# Shaping a minibinder for a bacterial C_GCAxxG_C_C family protein

How can a small helical protein grip a surface that mixes greasy side chains, charged arginines and exposed loop backbone? Covering the first is favorable, but burying the others without partners costs energy. This site on a bacterial C_GCAxxG_C_C family protein poses that problem for a 69-residue binder.

Target sequence: MGKVDQAVKCFCSGAACSQAIAATYAPDFGLAREQSMKLASGFAGGMRLGETCGAVTGAFMVLGLKFAGADCETRDGRDAVYAAVADFVRRFEQRNRVVICRELLGCDISTPDGARKANCEGLFRTICPNLVKDAAEILEEML

Starting binder: SMAAIIERELMDTIMEYGMGDRKGGYEDAKKLRKLVKKLLKKEKNKKNRKVYKEALESLDVIIKEAENA

This is the structural model for those sequences.
């Protein structure tokens, strides 16, 4: 099973979208699966605010692990990460137009009404798996 | 208020089932449905009754989906 399918299966089995991406890809770059799950947990549901999609923020974690230089405390050590993040966002927006959870879903899941709409319409089972798939496919192109 | 508490608990349950621990969210949904049914039985305020009825509809979506999977 390829890593794209693994990430989507991980999400569909109940993991958050950020966890699905980070746990599938981060171990190749030195962060064990368990720690990746823990680190990514706070980014679920657009950081619980309906903001940037967890599949995107999970990808940013992986990009940091691969592209950050030895001295990532400096601009020089982060230049490749910033370029990779910008490239990822461009590719994701080409597929999905936006990166913000509430815009991707068409409702704000950080509110009671938005959460009920997402639940009633099955958006977590229809839209979100495709966002995880898109993020994973973009990572396959960039890693 | 109790209605506000139920709305918060419903939102947390929906998010847990949809984007977190699906099995745990299903168990939480069953517990919350039992509580909300009891609350609705005694509730007279029209606004609060509407909150409880909408919560039950949302919880039934979760429970039906999880039990049919």
């Amino acid at each position: 099973m390829g890593k794209v399918d693994q990430a989507v299966k991980c999400f569909c089995s109940g993991a958050a979208c950020s966890q699905a991406i980070a746990a599938t890809y981060a171990p190749d770059f030195g962060l064990a699966r368990e720690q990746s799950m823990k680190l990514a947990s706070g980014f679920a549901g657009g950081m619980r605010l309906g903001e940037t999609c967890g599949a995107v923020t999970g990808a940013f974690m992986v990009l940091g692990l691969k592209f950050a230089g030895a001295d990532c405390e400096t601009r020089d050590g982060r230049d490749a990460v910033y370029a990779a993040v910008a490239d990822f966002v461009r590719r994701f927006e080409q597929r999905n137009r936006v990166v913000i959870c509430r815009e991707l879903l068409g409702c704000d899941i950080s509110t009671p009404d938005g959460a009920r709409k997402a639940n009633c319409e099955g958006l977590f089972r229809t839209i979100c798996p495709n966002l995880v798939k898109d993020a994973a496919e973009i990572l396959e192109e960039m890693l | 208020s109790m209605a506000a508490i139920i709305e918060r608990e419903l939102m947390d349950t929906i998010m847990e089932y949809g984007m977190g621990d699906r099995k745990g969210g299903y168990e939480d949904a069953k517990k919350l449905r039992k509580l909300v049914k009891k609350l609705l039985k005694k509730e007279k305020n029209k606004k609060n009754r509407k909150v409880y009825k909408e919560a039950l509809e949302s919880l039934d979506v979760i429970i039906k989906e999880a039990e049919n999977a």

All structures and outcomes here are computed predictions, with no experiment behind them. Each candidate is compared with the parent, the best design so far. Residues belong to the binder unless marked as the target's.

## 1. M11I/G18H/M19Q

Problem: In helix 1, M11 lies against target S110, T111 and P112, while G18 grazes target F11 and F124. Loop residue M19 meets target G45 and F124. What does M11I/G18H/M19Q do?

Solution: It is predicted to stabilize the complex greatly and becomes the parent. I11 trades target S110 for A115. H18 hydrogen-bonds to target N119 and rests on F124, while Q19 bonds to the backbone of target C17 and G45. Satisfying these polar groups probably helps, though no edit is isolated.

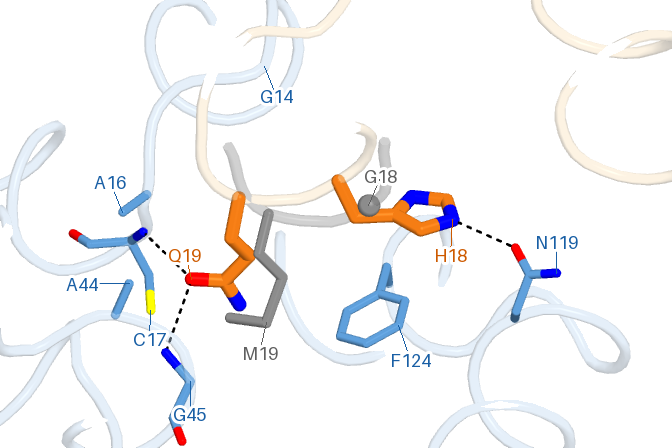
M19Q and G18H near target C17, G45, N119 and F124, with old side chains gray, new ones orange and the target blue. In every panel, a dashed line is a polar contact in that particular model; the text follows the consensus of the predictions, so the two can differ.

## 2. M15N/E54I

Problem: M15 contacts target I109 and F124, and E54 in helix 3 forms a salt bridge with target R116. How does M15N/E54I fare?

Solution: The prediction is strong destabilization. N15 bonds to target I109's backbone, and I54 merely leans on target R116. One hydrogen bond apparently cannot repay the lost nonpolar contact and charge pair.

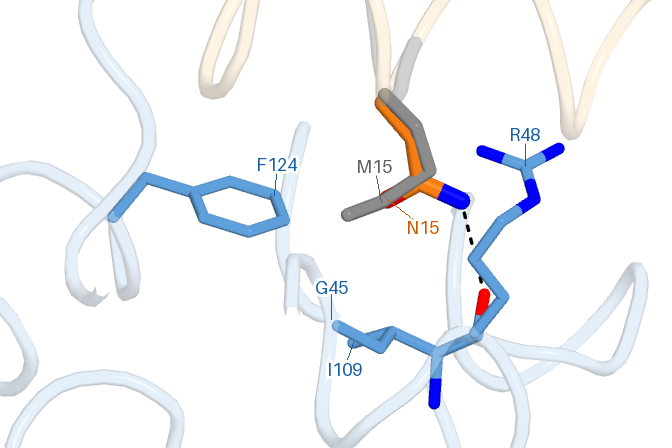
M15N beside target I109 and F124.

## 3. E7D/E54D/V61E

Problem: E7 touches target P112, E54 pairs with target R116, and V61 meets target N119 and C120. What follows from E7D/E54D/V61E?

Solution: These edits are predicted to destabilize the complex. The salt bridge passes to D7 and E61 bonds to target N119, but M15 leaves target I109 and F124, a possible cause.

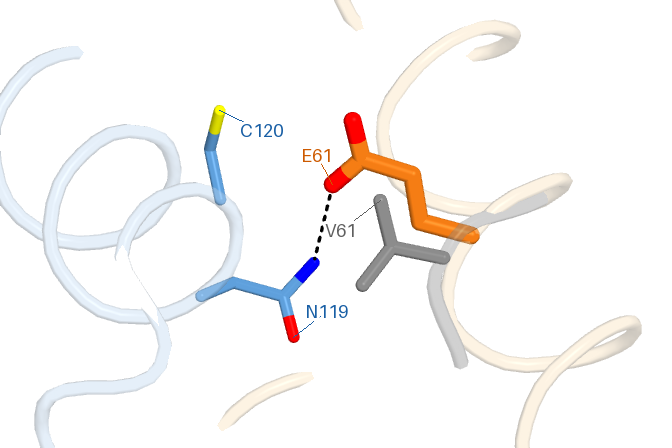
V61E beside target N119 and C120.

## 4. M15Y/R22Y/I62S

Problem: M15 meets target I109 and F124, R22 in helix 2 bonds to target C12's backbone, and I62 touches target N119. What about M15Y/R22Y/I62S?

Solution: Severe destabilization is predicted. The binder has no reliable modelled placement, so contacts cannot explain the result.

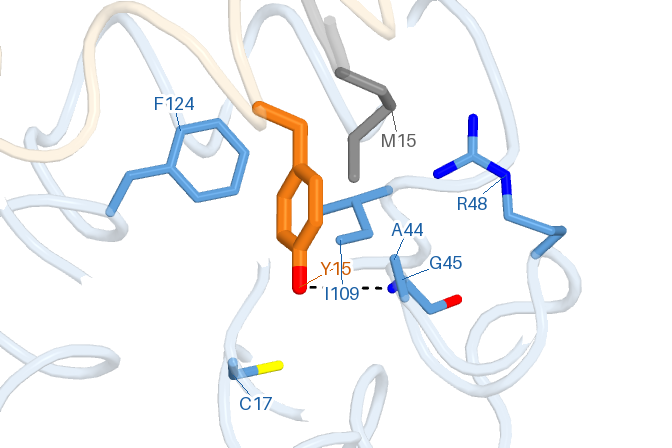
M15Y near target R48, I109 and F124.

## 5. I14L/R22M

Problem: I14 sits against target A115 and N119, while R22 contacts target C12, S13 and G14. What is the effect of I14L/R22M?

Solution: The pair is predicted to destabilize the complex. L14 keeps both neighbors, M22 keeps only target G14, and Q19 loses its bond to target G45. A disturbed binder loop may contribute.

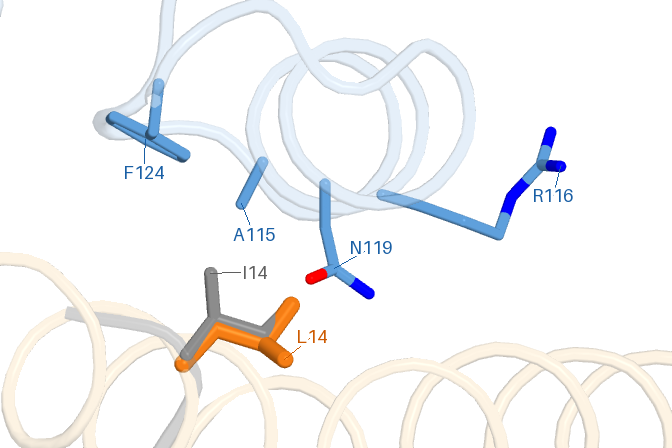
I14L beside target A115 and N119.

## 6. R8Q/I11L

Problem: R8 has no lasting target contact, and I11 touches target T111, P112 and A115. How does R8Q/I11L compare?

Solution: Predicted to stabilize the complex, this candidate becomes the parent. Q8 still has no steady partner, while L11 exchanges target A115 for S110. Leucine may suit this loop and its own helix better, but either edit could be responsible.

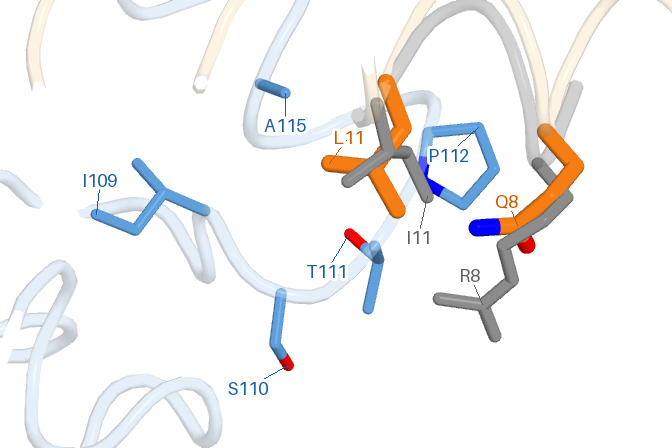
I11L and R8Q, with target S110, T111, P112 and A115.

## 7. I14M/S58N

Problem: I14 contacts target A115 and N119, and S58 makes a backbone hydrogen bond with target N119. What does I14M/S58N bring?

Solution: It is predicted to destabilize the complex sharply. Both new residues reach target R116, and N58 adds a bond to target N119. However, E7 and L11 lose target P112, suggesting that longer side chains displace helix 1.

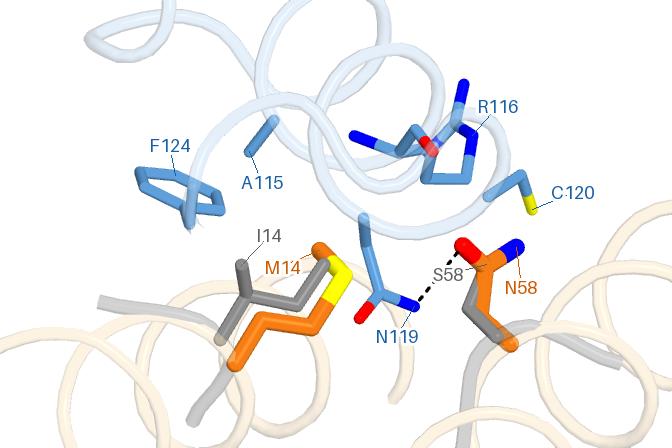
I14M and S58N around target R116 and N119.

## 8. E7M/L11K/M15F

Problem: E7 touches target P112, L11 spans target S110 to P112, and M15 meets target I109 and F124. What happens with E7M/L11K/M15F?

Solution: The modelled complex is destabilized. M7 retains its contact, K11 shifts toward target A115, and F15 turns to target R48. Abandoning its hydrophobic partners may cost position 15, as may placing a charge at 11.

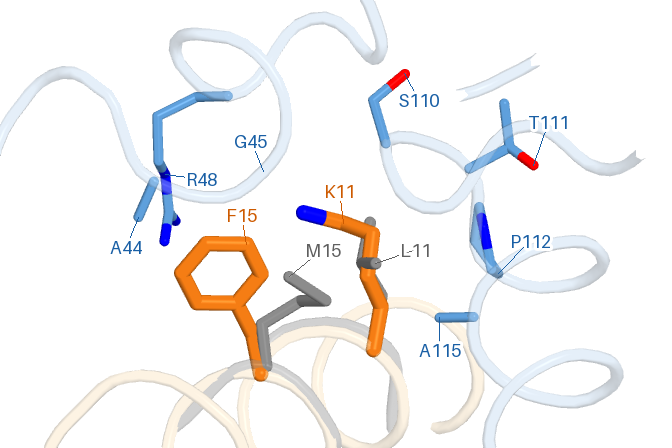
L11K and M15F near target R48, T111 and P112.

## 9. I14K/I62T

Problem: I14 and I62 both touch target N119, with I14 also on target A115. Where does I14K/I62T lead?

Solution: A large destabilization is predicted, and the binder's position becomes uncertain. Burying lysine near target R116 could be costly, but no dependable contacts support this.

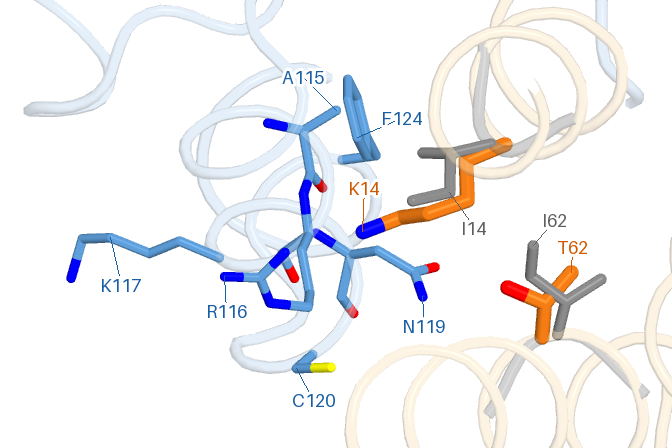
I14K and I62T near target R116 and N119, overlaid on the parent's pose.

## 10. G20H

Problem: Loop residue G20 shares a backbone-to-backbone hydrogen bond with target G14. What does G20H change?

Solution: The edit is predicted to destabilize the complex. The bond survives, but M15 loses target F124 and R22 loses target G14. Glycine may allow a turn that histidine strains.

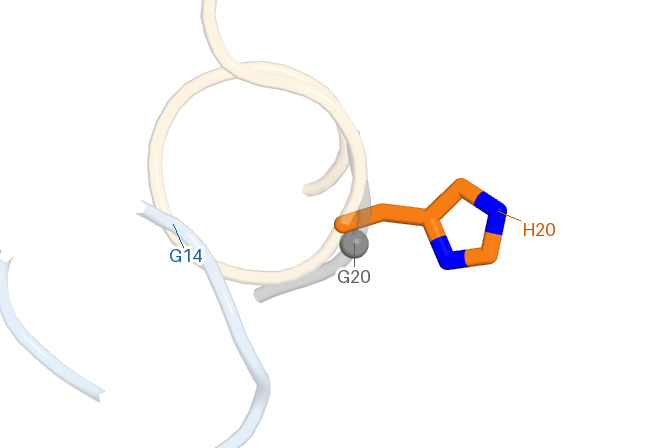
G20H beside target G14.

## 11. I14Y/I62L

Problem: I14 rests on target A115 and N119, and I62 on target N119. How does I14Y/I62L perform?

Solution: Destabilization is the predicted result. Y14 extends to target R116, while L62 only brushes target N119. The ring's extra reach may not offset a looser fit at 62.

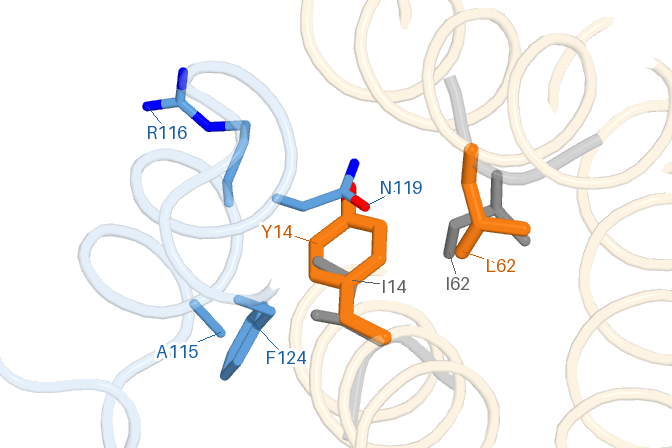
I14Y and I62L around target R116 and N119.

## 12. L10I

Problem: L10 makes only glancing contact with target R116. What comes of L10I?

Solution: Predicted stability is essentially unchanged, and the parent stays. I10 has no steady contact, suggesting that this position is peripheral.

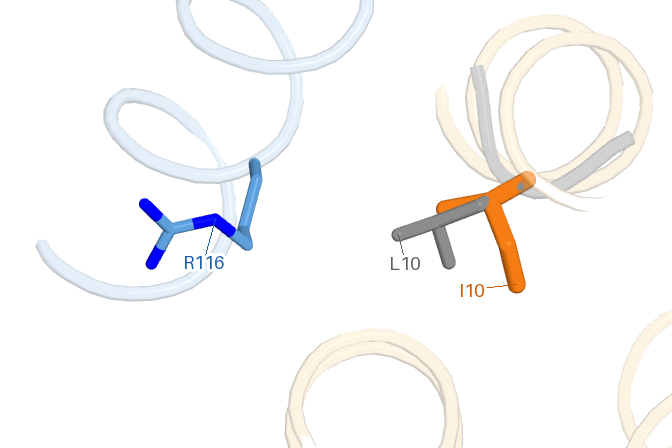
L10I near target R116.

## 13. H18F/E54L

Problem: H18 bonds to target N119 and rests on F124, while E54 pairs with target R116. What does H18F/E54L do?

Solution: The complex is predicted to be about as stable, so the parent remains. F18 lies against target N119, F124 and R125, and L54 against target R116. Broader packing may compensate for the lost hydrogen bond and salt bridge.

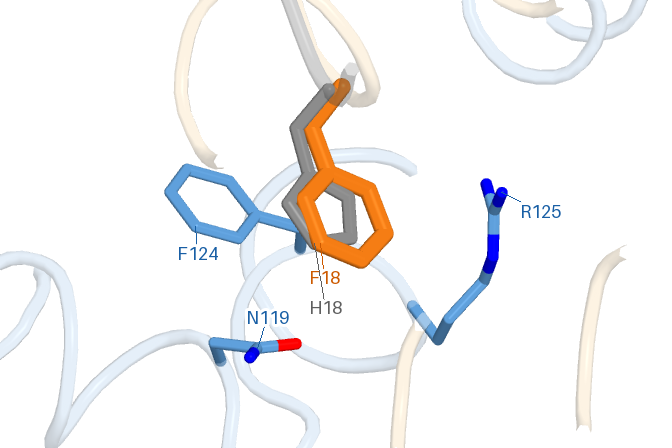
H18F among target N119, F124 and R125.

## 14. H18V

Problem: H18 again starts between target N119 and F124. What about H18V?

Solution: This edit is predicted to destabilize the complex markedly. V18 touches only target F124, and M15 loses target I109. Valine seems too short to span the gap that either ring fills.

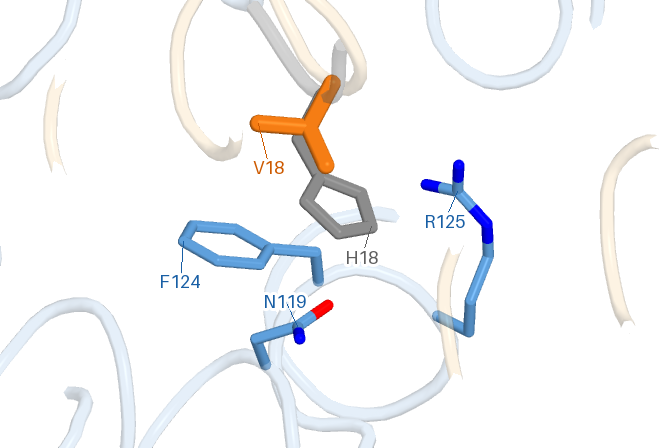
H18V near target N119 and F124.

## 15. I14M/Q19E

Problem: I14 meets target A115 and N119, and Q19 lies on target F11 and A16. What follows from I14M/Q19E?

Solution: Substantial destabilization is predicted. M14 adds target R116 and E19 bonds to target G45's backbone, but L11 loses target S110 and M15 loses target I109. Burying a carboxylate may hurt, although I14M also appears in candidate 7.

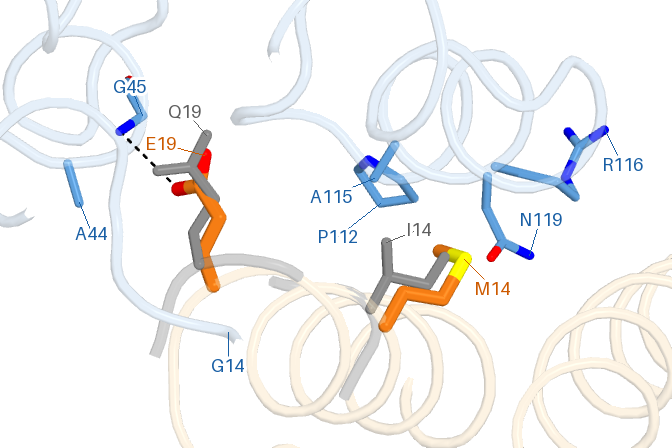
Q19E and I14M near target G45, R116 and N119.

## 16. R22A

Problem: R22 bonds to target C12's backbone and touches target G14. How does R22A fare?

Solution: It is predicted to stabilize the complex and becomes the parent. A22 only skims target S13 and G14, while E65 gains a salt bridge with target R125. Removing a long, positive side chain may ease crowding or repulsion near that arginine.

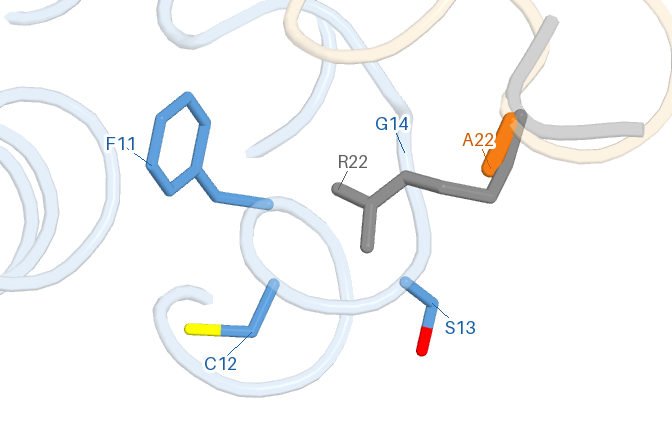
R22A beside target C12, S13 and G14.

## 17. E7P

Problem: E7 touches target P112 and lies near the like-charged target D113. What is the effect of E7P?

Solution: The computed complex is heavily destabilized. P7 keeps target P112, but distant Q19 loses target A16 and C17. Proline lacks a backbone NH and probably distorts helix 1.

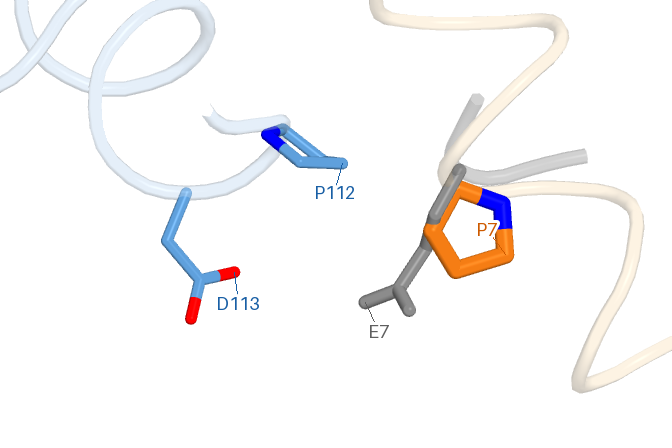
E7P beside target P112 and D113.

## 18. Q19Y

Problem: Q19 touches target A16 and bonds to target C17's backbone. What happens with Q19Y?

Solution: The edit is predicted to destabilize the complex greatly. Y19 contacts target F11, A16, C17, A44, G45, I109 and F124, yet loses the hydrogen bond. The ring may crowd this recess and leave its backbone unsatisfied.

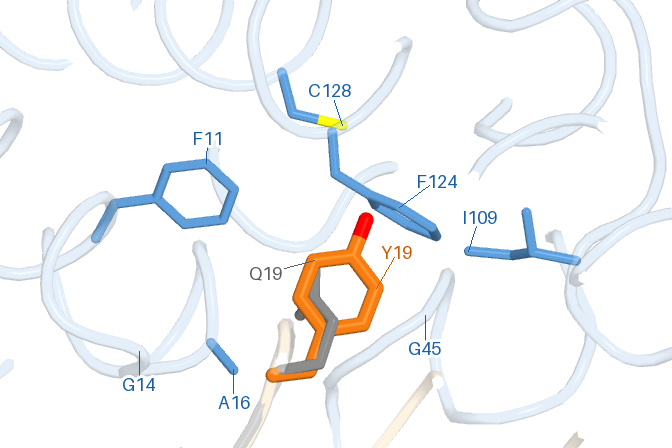
Q19Y among target F11, A16, G45 and F124.

## 19. A22R/I62D

Problem: A22 skims target S13 and G14, and I62 rests on target N119. What does A22R/I62D yield?

Solution: Strong destabilization is predicted. Neither new residue holds a steady contact, and Q19 loses its bond to target C17. Restoring arginine probably undoes the earlier gain, and aspartate may add to the cost.

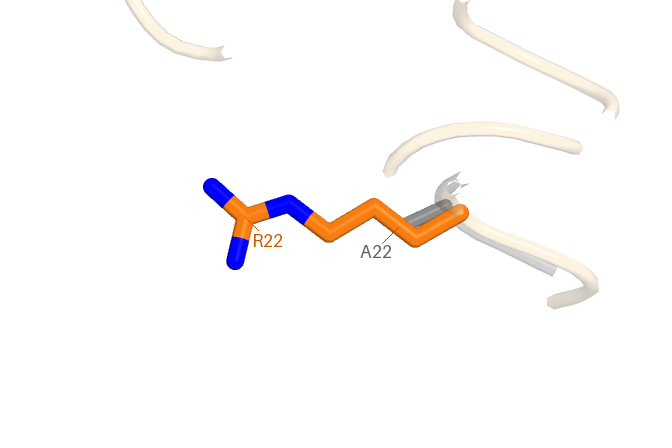
A22R, with the parent overlaid on the new pose and no target residue close enough to draw.

## What this target wants

The best design is candidate 16, carrying R8Q/M11L/G18H/M19Q/R22A. It is predicted to form a far more stable complex than the start, with a confidently modelled interface.

Final binder: SMAAIIEQELLDTIMEYHQGDAKGGYEDAKKLRKLVKKLLKKEKNKKNRKVYKEALESLDVIIKEAENA

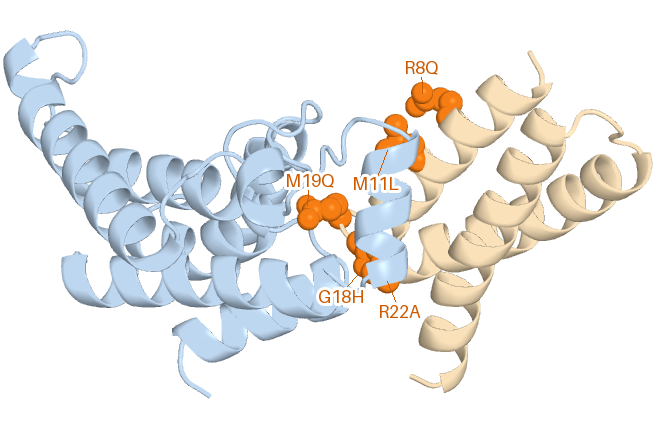
The final complex, with the target pale blue, the binder pale orange and changed side chains as orange spheres.

The predictions favor a nonpolar stripe on helix 1: L11 against target S110 to P112, I14 against target A115, N119 and F124, and M15 against target I109. Position 18 seems to need a ring spanning target N119 and F124. Beyond it, they favor neutral Q19 bonding to target backbone, flexible G20 and small A22.

On helix 3, S58 and I62 meet target N119, while E54 and E65 pair with target R116 and R125, though the E54 bridge may be replaceable. Support for positions 11, 14, 15 and 62 comes only from combined edits.

The predictions argue against proline at 7, valine at 18, tyrosine at 19, histidine at 20 and arginine at 22, and more tentatively against charges at 14, 19 or 62. Overall, they favor side chains that fit their neighbors over those that simply touch more of the target.